Mutating a minibinder against a DUF3168 protein

The target is a DUF3168 domain-containing protein from an unclassified Phyllobacterium.

Target sequence: MSAGLALQAALLARLGGEPALAALVGGRIFDRVPPGAAFPHVALGPAAIYDCSTGTERGWEHLFTINVWQRALGRRSTYEIMAAIEAALAPARLDLGRYRLVTLDLQQLQARAEDGRDGYGGTMRYRAVTEDGA

Starting binder: MKKVLDVVGVVELNISRKEKAKLSDEELARLAKEALKKFLKENGAEKGSNVKIEAEVKSDRVEVFIREYDEDGEEIDMNRKVIYLPKKQ

All structures and binding effects here are computed, not measured.

Q: Binder M78 packs against target Y79 and L109, and binder N79 hydrogen-bonds to target Q108. Could M78N/N79Y cost the binder some grip?

A: Yes, the predicted grip loosens greatly. No reliable pose emerges, so the new contacts are unknown, but losing methionine's oily packing may contribute.

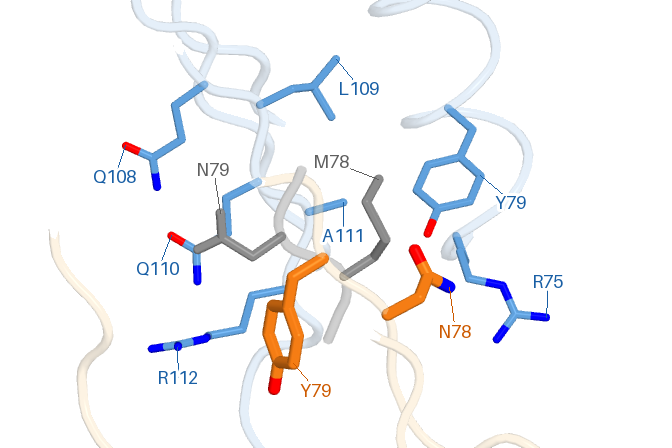
M78N/N79Y laid onto the earlier pose near target Y79, Q108 and L109, with old side chains gray, new ones orange and target residues blue. Only one of the repeated predictions is pictured each time, with dashes for its possible hydrogen bonds; the description keeps to bonds found in a majority of the models.

Q: Binder V8 has no stable contact, and K81 rests on target Q108. Would V8I/K81F make binding worse or better?

A: Far better, by prediction, and both mutations carry forward. I8 reaches target R125, while F81 lies against target Q108. Extra nonpolar packing probably helps, though either mutation could be responsible.

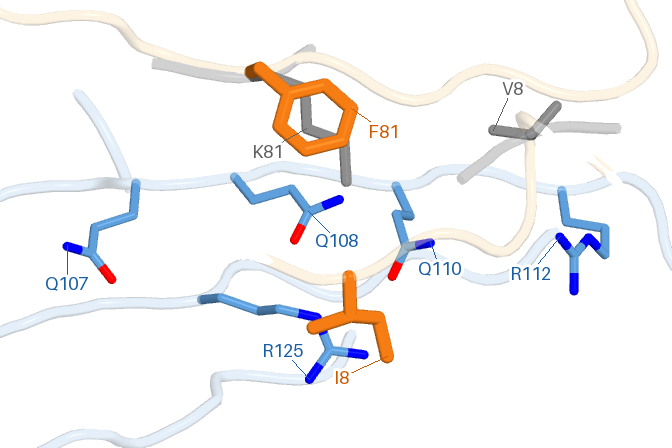
V8I/K81F near target Q108 and R125.

Q: Binder L5's backbone bonds to target Q110, and Y84 lies on target D105 and L106. How should L5Q/Y84E compare with the best design so far?

A: Binding is likely much impaired. Q5 packs against target Q110, but E84 makes no lasting contact, perhaps because it lacks a ring and shares target D105's charge.

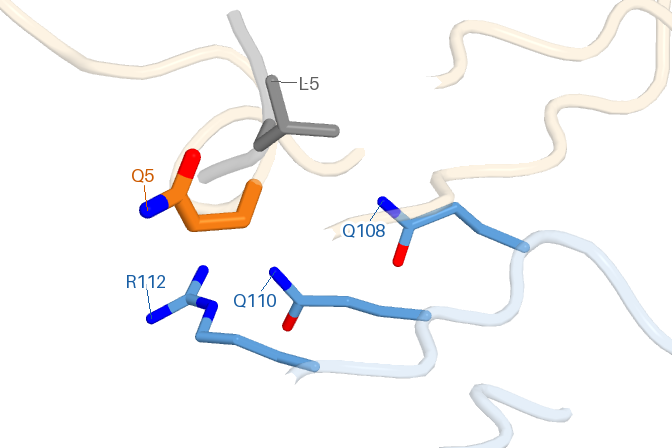
L5Q near target Q110, with the old binder laid onto the new pose.

Q: Binder E75 touches target R75 and Y79, and R80 salt-bridges target E86. Does E75M/R80E raise binding?

A: No, it sharply lowers predicted binding. The pose shifts, with M75 meeting target D118 and E80 pairing with target R112. Repulsion between E80 and target E86 may drive the move.

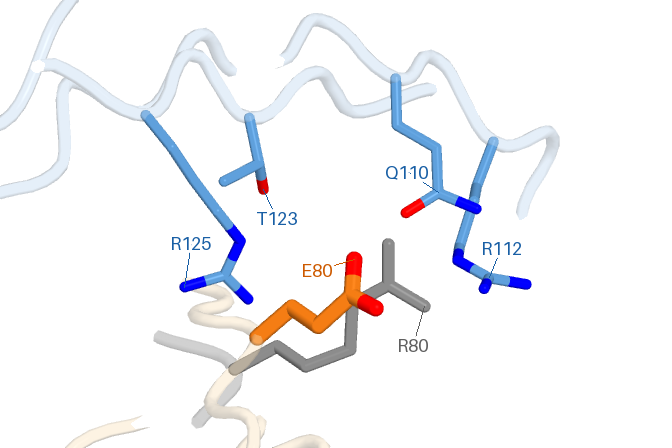
R80E near target R112, with the old binder laid onto the new pose.

Q: Binder E75 hydrogen-bonds to target Y79, and D77 salt-bridges target R112. Is E75M/D77F positive, negative or null for affinity?

A: Negative, the prediction says. Both replacements still touch those partners, but packing apparently cannot replace the polar bonds.

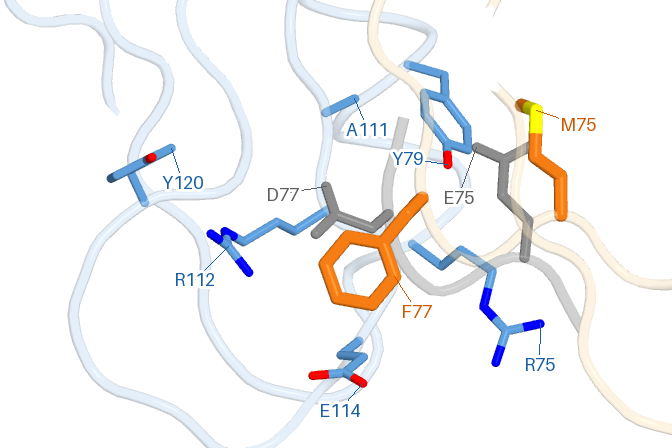
E75M/D77F near target R75, Y79 and R112.

Q: Binder N79 hydrogen-bonds to target Q108, and V82 sits against target L106 and Q107. Could N79L/V82W weaken the hold?

A: Yes, the modelled hold is far weaker. L79 packs without that bond, while W82 touches target Q107 but loses valine's backbone pairing with it. Tryptophan may be too bulky here.

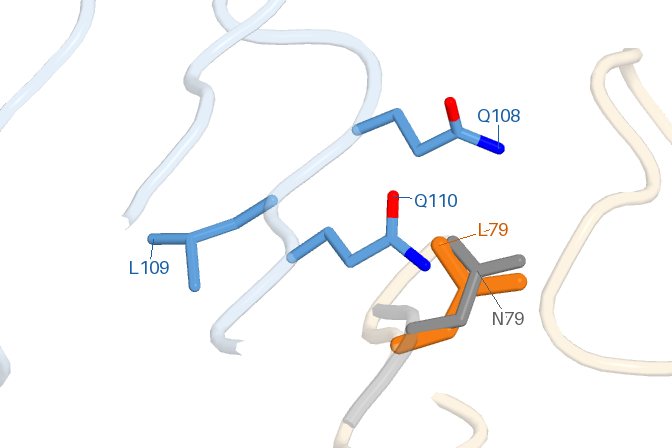
N79L near target Q108 and Q110.

Q: Binder D77 pairs with target R112, and Y84 hydrogen-bonds to target L106's backbone. Would D77M/Y84F bind worse or better?

A: Worse, as modelled. M77 touches target R112 without a salt bridge, and F84 keeps only target D105. The missing charge and hydroxyl are plausible causes.

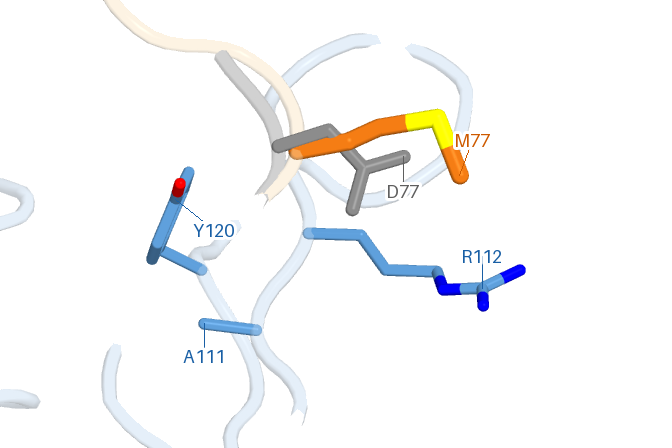
D77M near target R112.

Q: Binder D77 salt-bridges target R112, and N79 contacts target Q108 and Q110. What is expected of D77Y/N79E?

A: Likely weaker binding than the best design so far. E79 hydrogen-bonds to both glutamines, but Y77 only grazes target R112. The lost charge pair may outweigh the added bond.

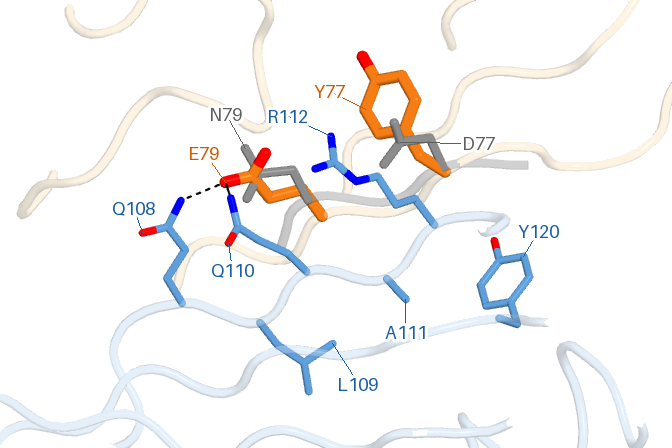
D77Y/N79E near target Q108, Q110 and R112.

Q: Binder G9's backbone bonds to target Q108, and E75 bonds to target Y79. Does G9M/E75D strengthen binding?

A: No, predicted binding falls. M9 hardly reaches the target, and D75 gives up target Y79 while salt-bridging target R75. Aspartate may be too short to reach both.

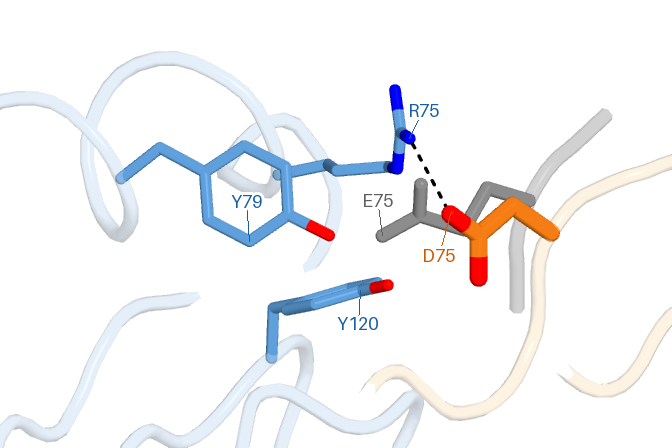
E75D near target R75, Y79 and Y120.

Q: Binder N14 has no consistent contact, and E63 lies near the similarly charged target E86. How does N14H/E63D rate for affinity?

A: Positive, by prediction, and both mutations join the best design so far. H14 finds no regular partner, and D63 remains near target E86. Binder D77 gains a bond to target A113's backbone and binder E75 loses one to target Y120, but the contacts don't clearly explain the improvement.

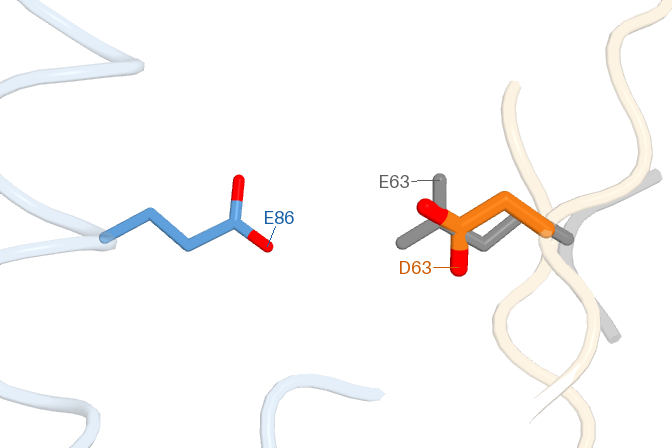
E63D near target E86.

Q: Binder I8 leans on target R125, and F81 on target Q108. Could I8N/F81W cost some grip?

A: Yes, the computed grip slackens greatly. W81 keeps its partner, but N8 disengages and binder residues 5 to 7 lose polar contacts. Isoleucine may help anchor that loop.

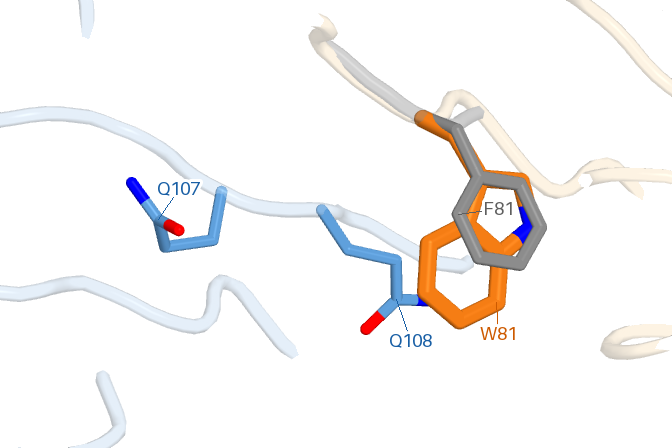
F81W near target Q107 and Q108.

Q: Binder D77 contacts target R112 and A113, and M78 packs against target Y79 and L109. Would D77W/M78Y make binding worse or better?

A: Far worse, by prediction. Both rings pack against the target, but binder positions 76 and 77 lose their hydrogen bonds to target A113. The bulk may disturb strand pairing.

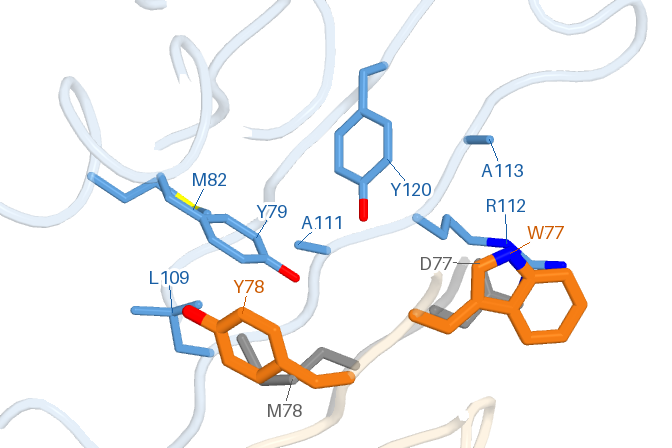
D77W/M78Y near target Y79, L109, R112 and A113.

Q: Binder F81 covers target Q108, and Y84 covers target D105 and L106. What outcome is expected for F81S/Y84L?

A: Likely much weaker binding than the best design so far. S81 merely brushes the target and L84 holds no stable contact, suggesting that smaller side chains cannot replace these rings.

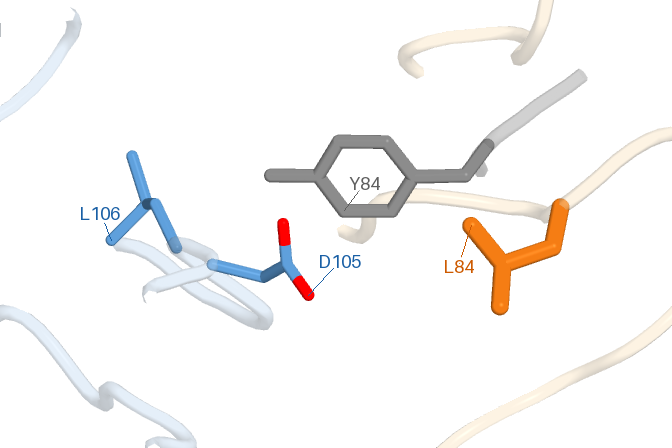
Y84L near target D105 and L106.

Q: Binder E75 engages target R75 and Y79, and binder N79 bonds to target Q108. Does E75H/N79Y raise binding?

A: No, predicted binding drops steeply. H75 touches target A113 instead, the new tyrosine bonds to target Q110, and binder L5, D6 and G9 lose polar contacts. The tyrosine may crowd that loop.

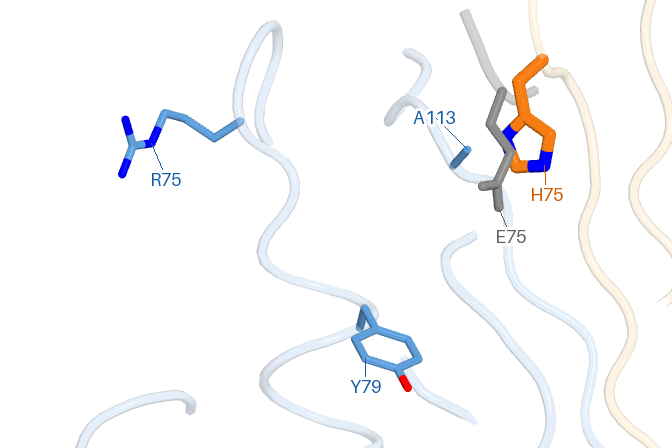
E75H near target R75, Y79 and A113.

Q: Binder G9's backbone bonds to target Q108, and R80 pairs with target E86. Is G9P/R80H positive, negative or null for affinity?

A: Negative, as computed. P9 touches target Q108 without bonding, and H80 keeps target L109 but loses the salt bridge. Proline's missing backbone NH and histidine's shorter, mostly neutral side chain could both contribute.

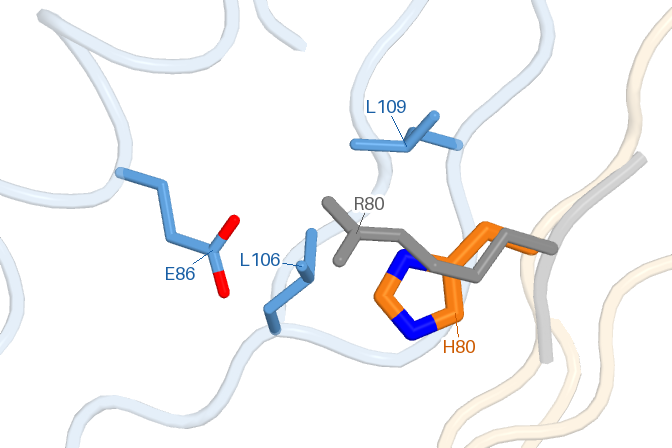
R80H near target E86 and L109.

Q: Binder E75 spans target R75 and Y79, and F81 rests on target Q108. Could E75D/F81Y loosen the grip?

A: Yes, the predicted grip loosens, although Y81 adds a hydrogen bond to target Q108. D75 again salt-bridges target R75 and abandons target Y79, possibly a poor trade.

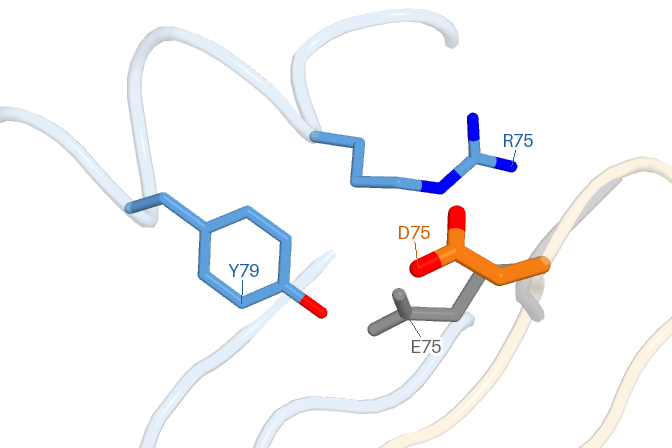
E75D near target R75 and Y79.

Q: Binder D77 meets target R112 and A113, and M78 meets target Y79 and L109. Would D77Y/M78W bind worse or better?

A: Far worse, as modelled. W78 adds contacts, including target M82, and Y77 bonds to target Q110 instead of A113. Losing the acid beside target R112 may matter, but the contacts don't explain so large a drop.

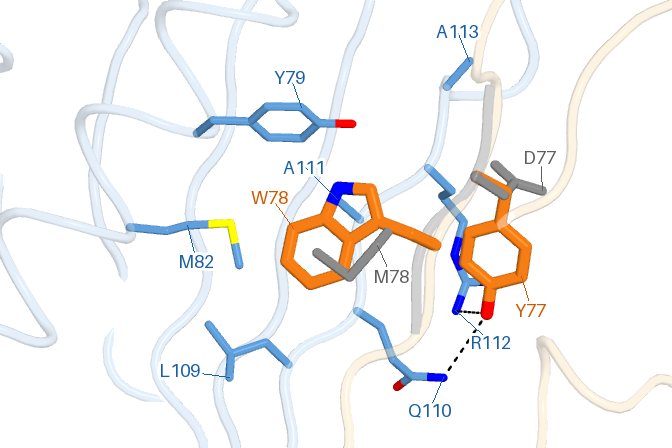
D77Y/M78W near target Y79, M82, Q110 and R112.

The best design overall carries V8I/N14H/E63D/K81F and is predicted to bind far better than the start, with a confidently modelled interface.

Final binder: MKKVLDVIGVVELHISRKEKAKLSDEELARLAKEALKKFLKENGAEKGSNVKIEAEVKSDRVDVFIREYDEDGEEIDMNRFVIYLPKKQ

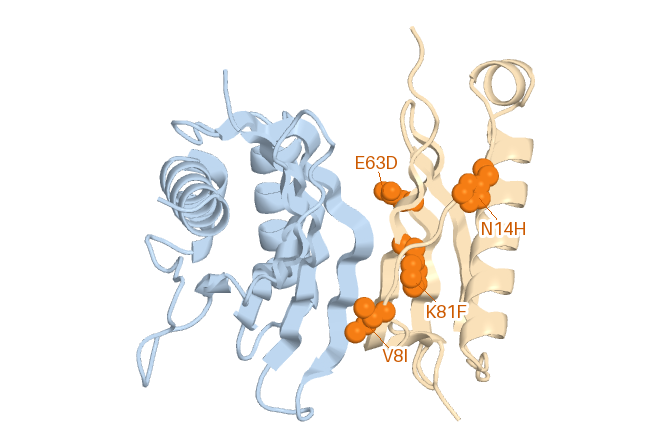
The final complex, with the target pale blue, the binder pale orange and side chains changed from the start as orange spheres.

The predictions favor a binder strand whose positions 76, 78, 80 and 82 pair backbone to backbone with target A113, A111, L109 and Q107. Every mutant changes two residues, so individual side-chain preferences are inferences.

For polar contacts, they favor binder E75 reaching target R75 and Y79, D77 beside target R112, N79 bonding to target Q108, and R80 opposite target E86. For packing, they favor flexible binder M78 against target Y79 and L109, F81 over target Q108, compact V82, and Y84, which offers target L106 both a ring and a hydroxyl. In the binder's adjoining loop, they favor I8 against target R125 and glycine at 9. Binder H14 and D63 are favored together, for unclear reasons.

The predictions argue against large rings at binder positions 77 to 79 and 82, removing the charges at 75, 77 and 80, shortening E75, and dropping the rings at 81 and 84.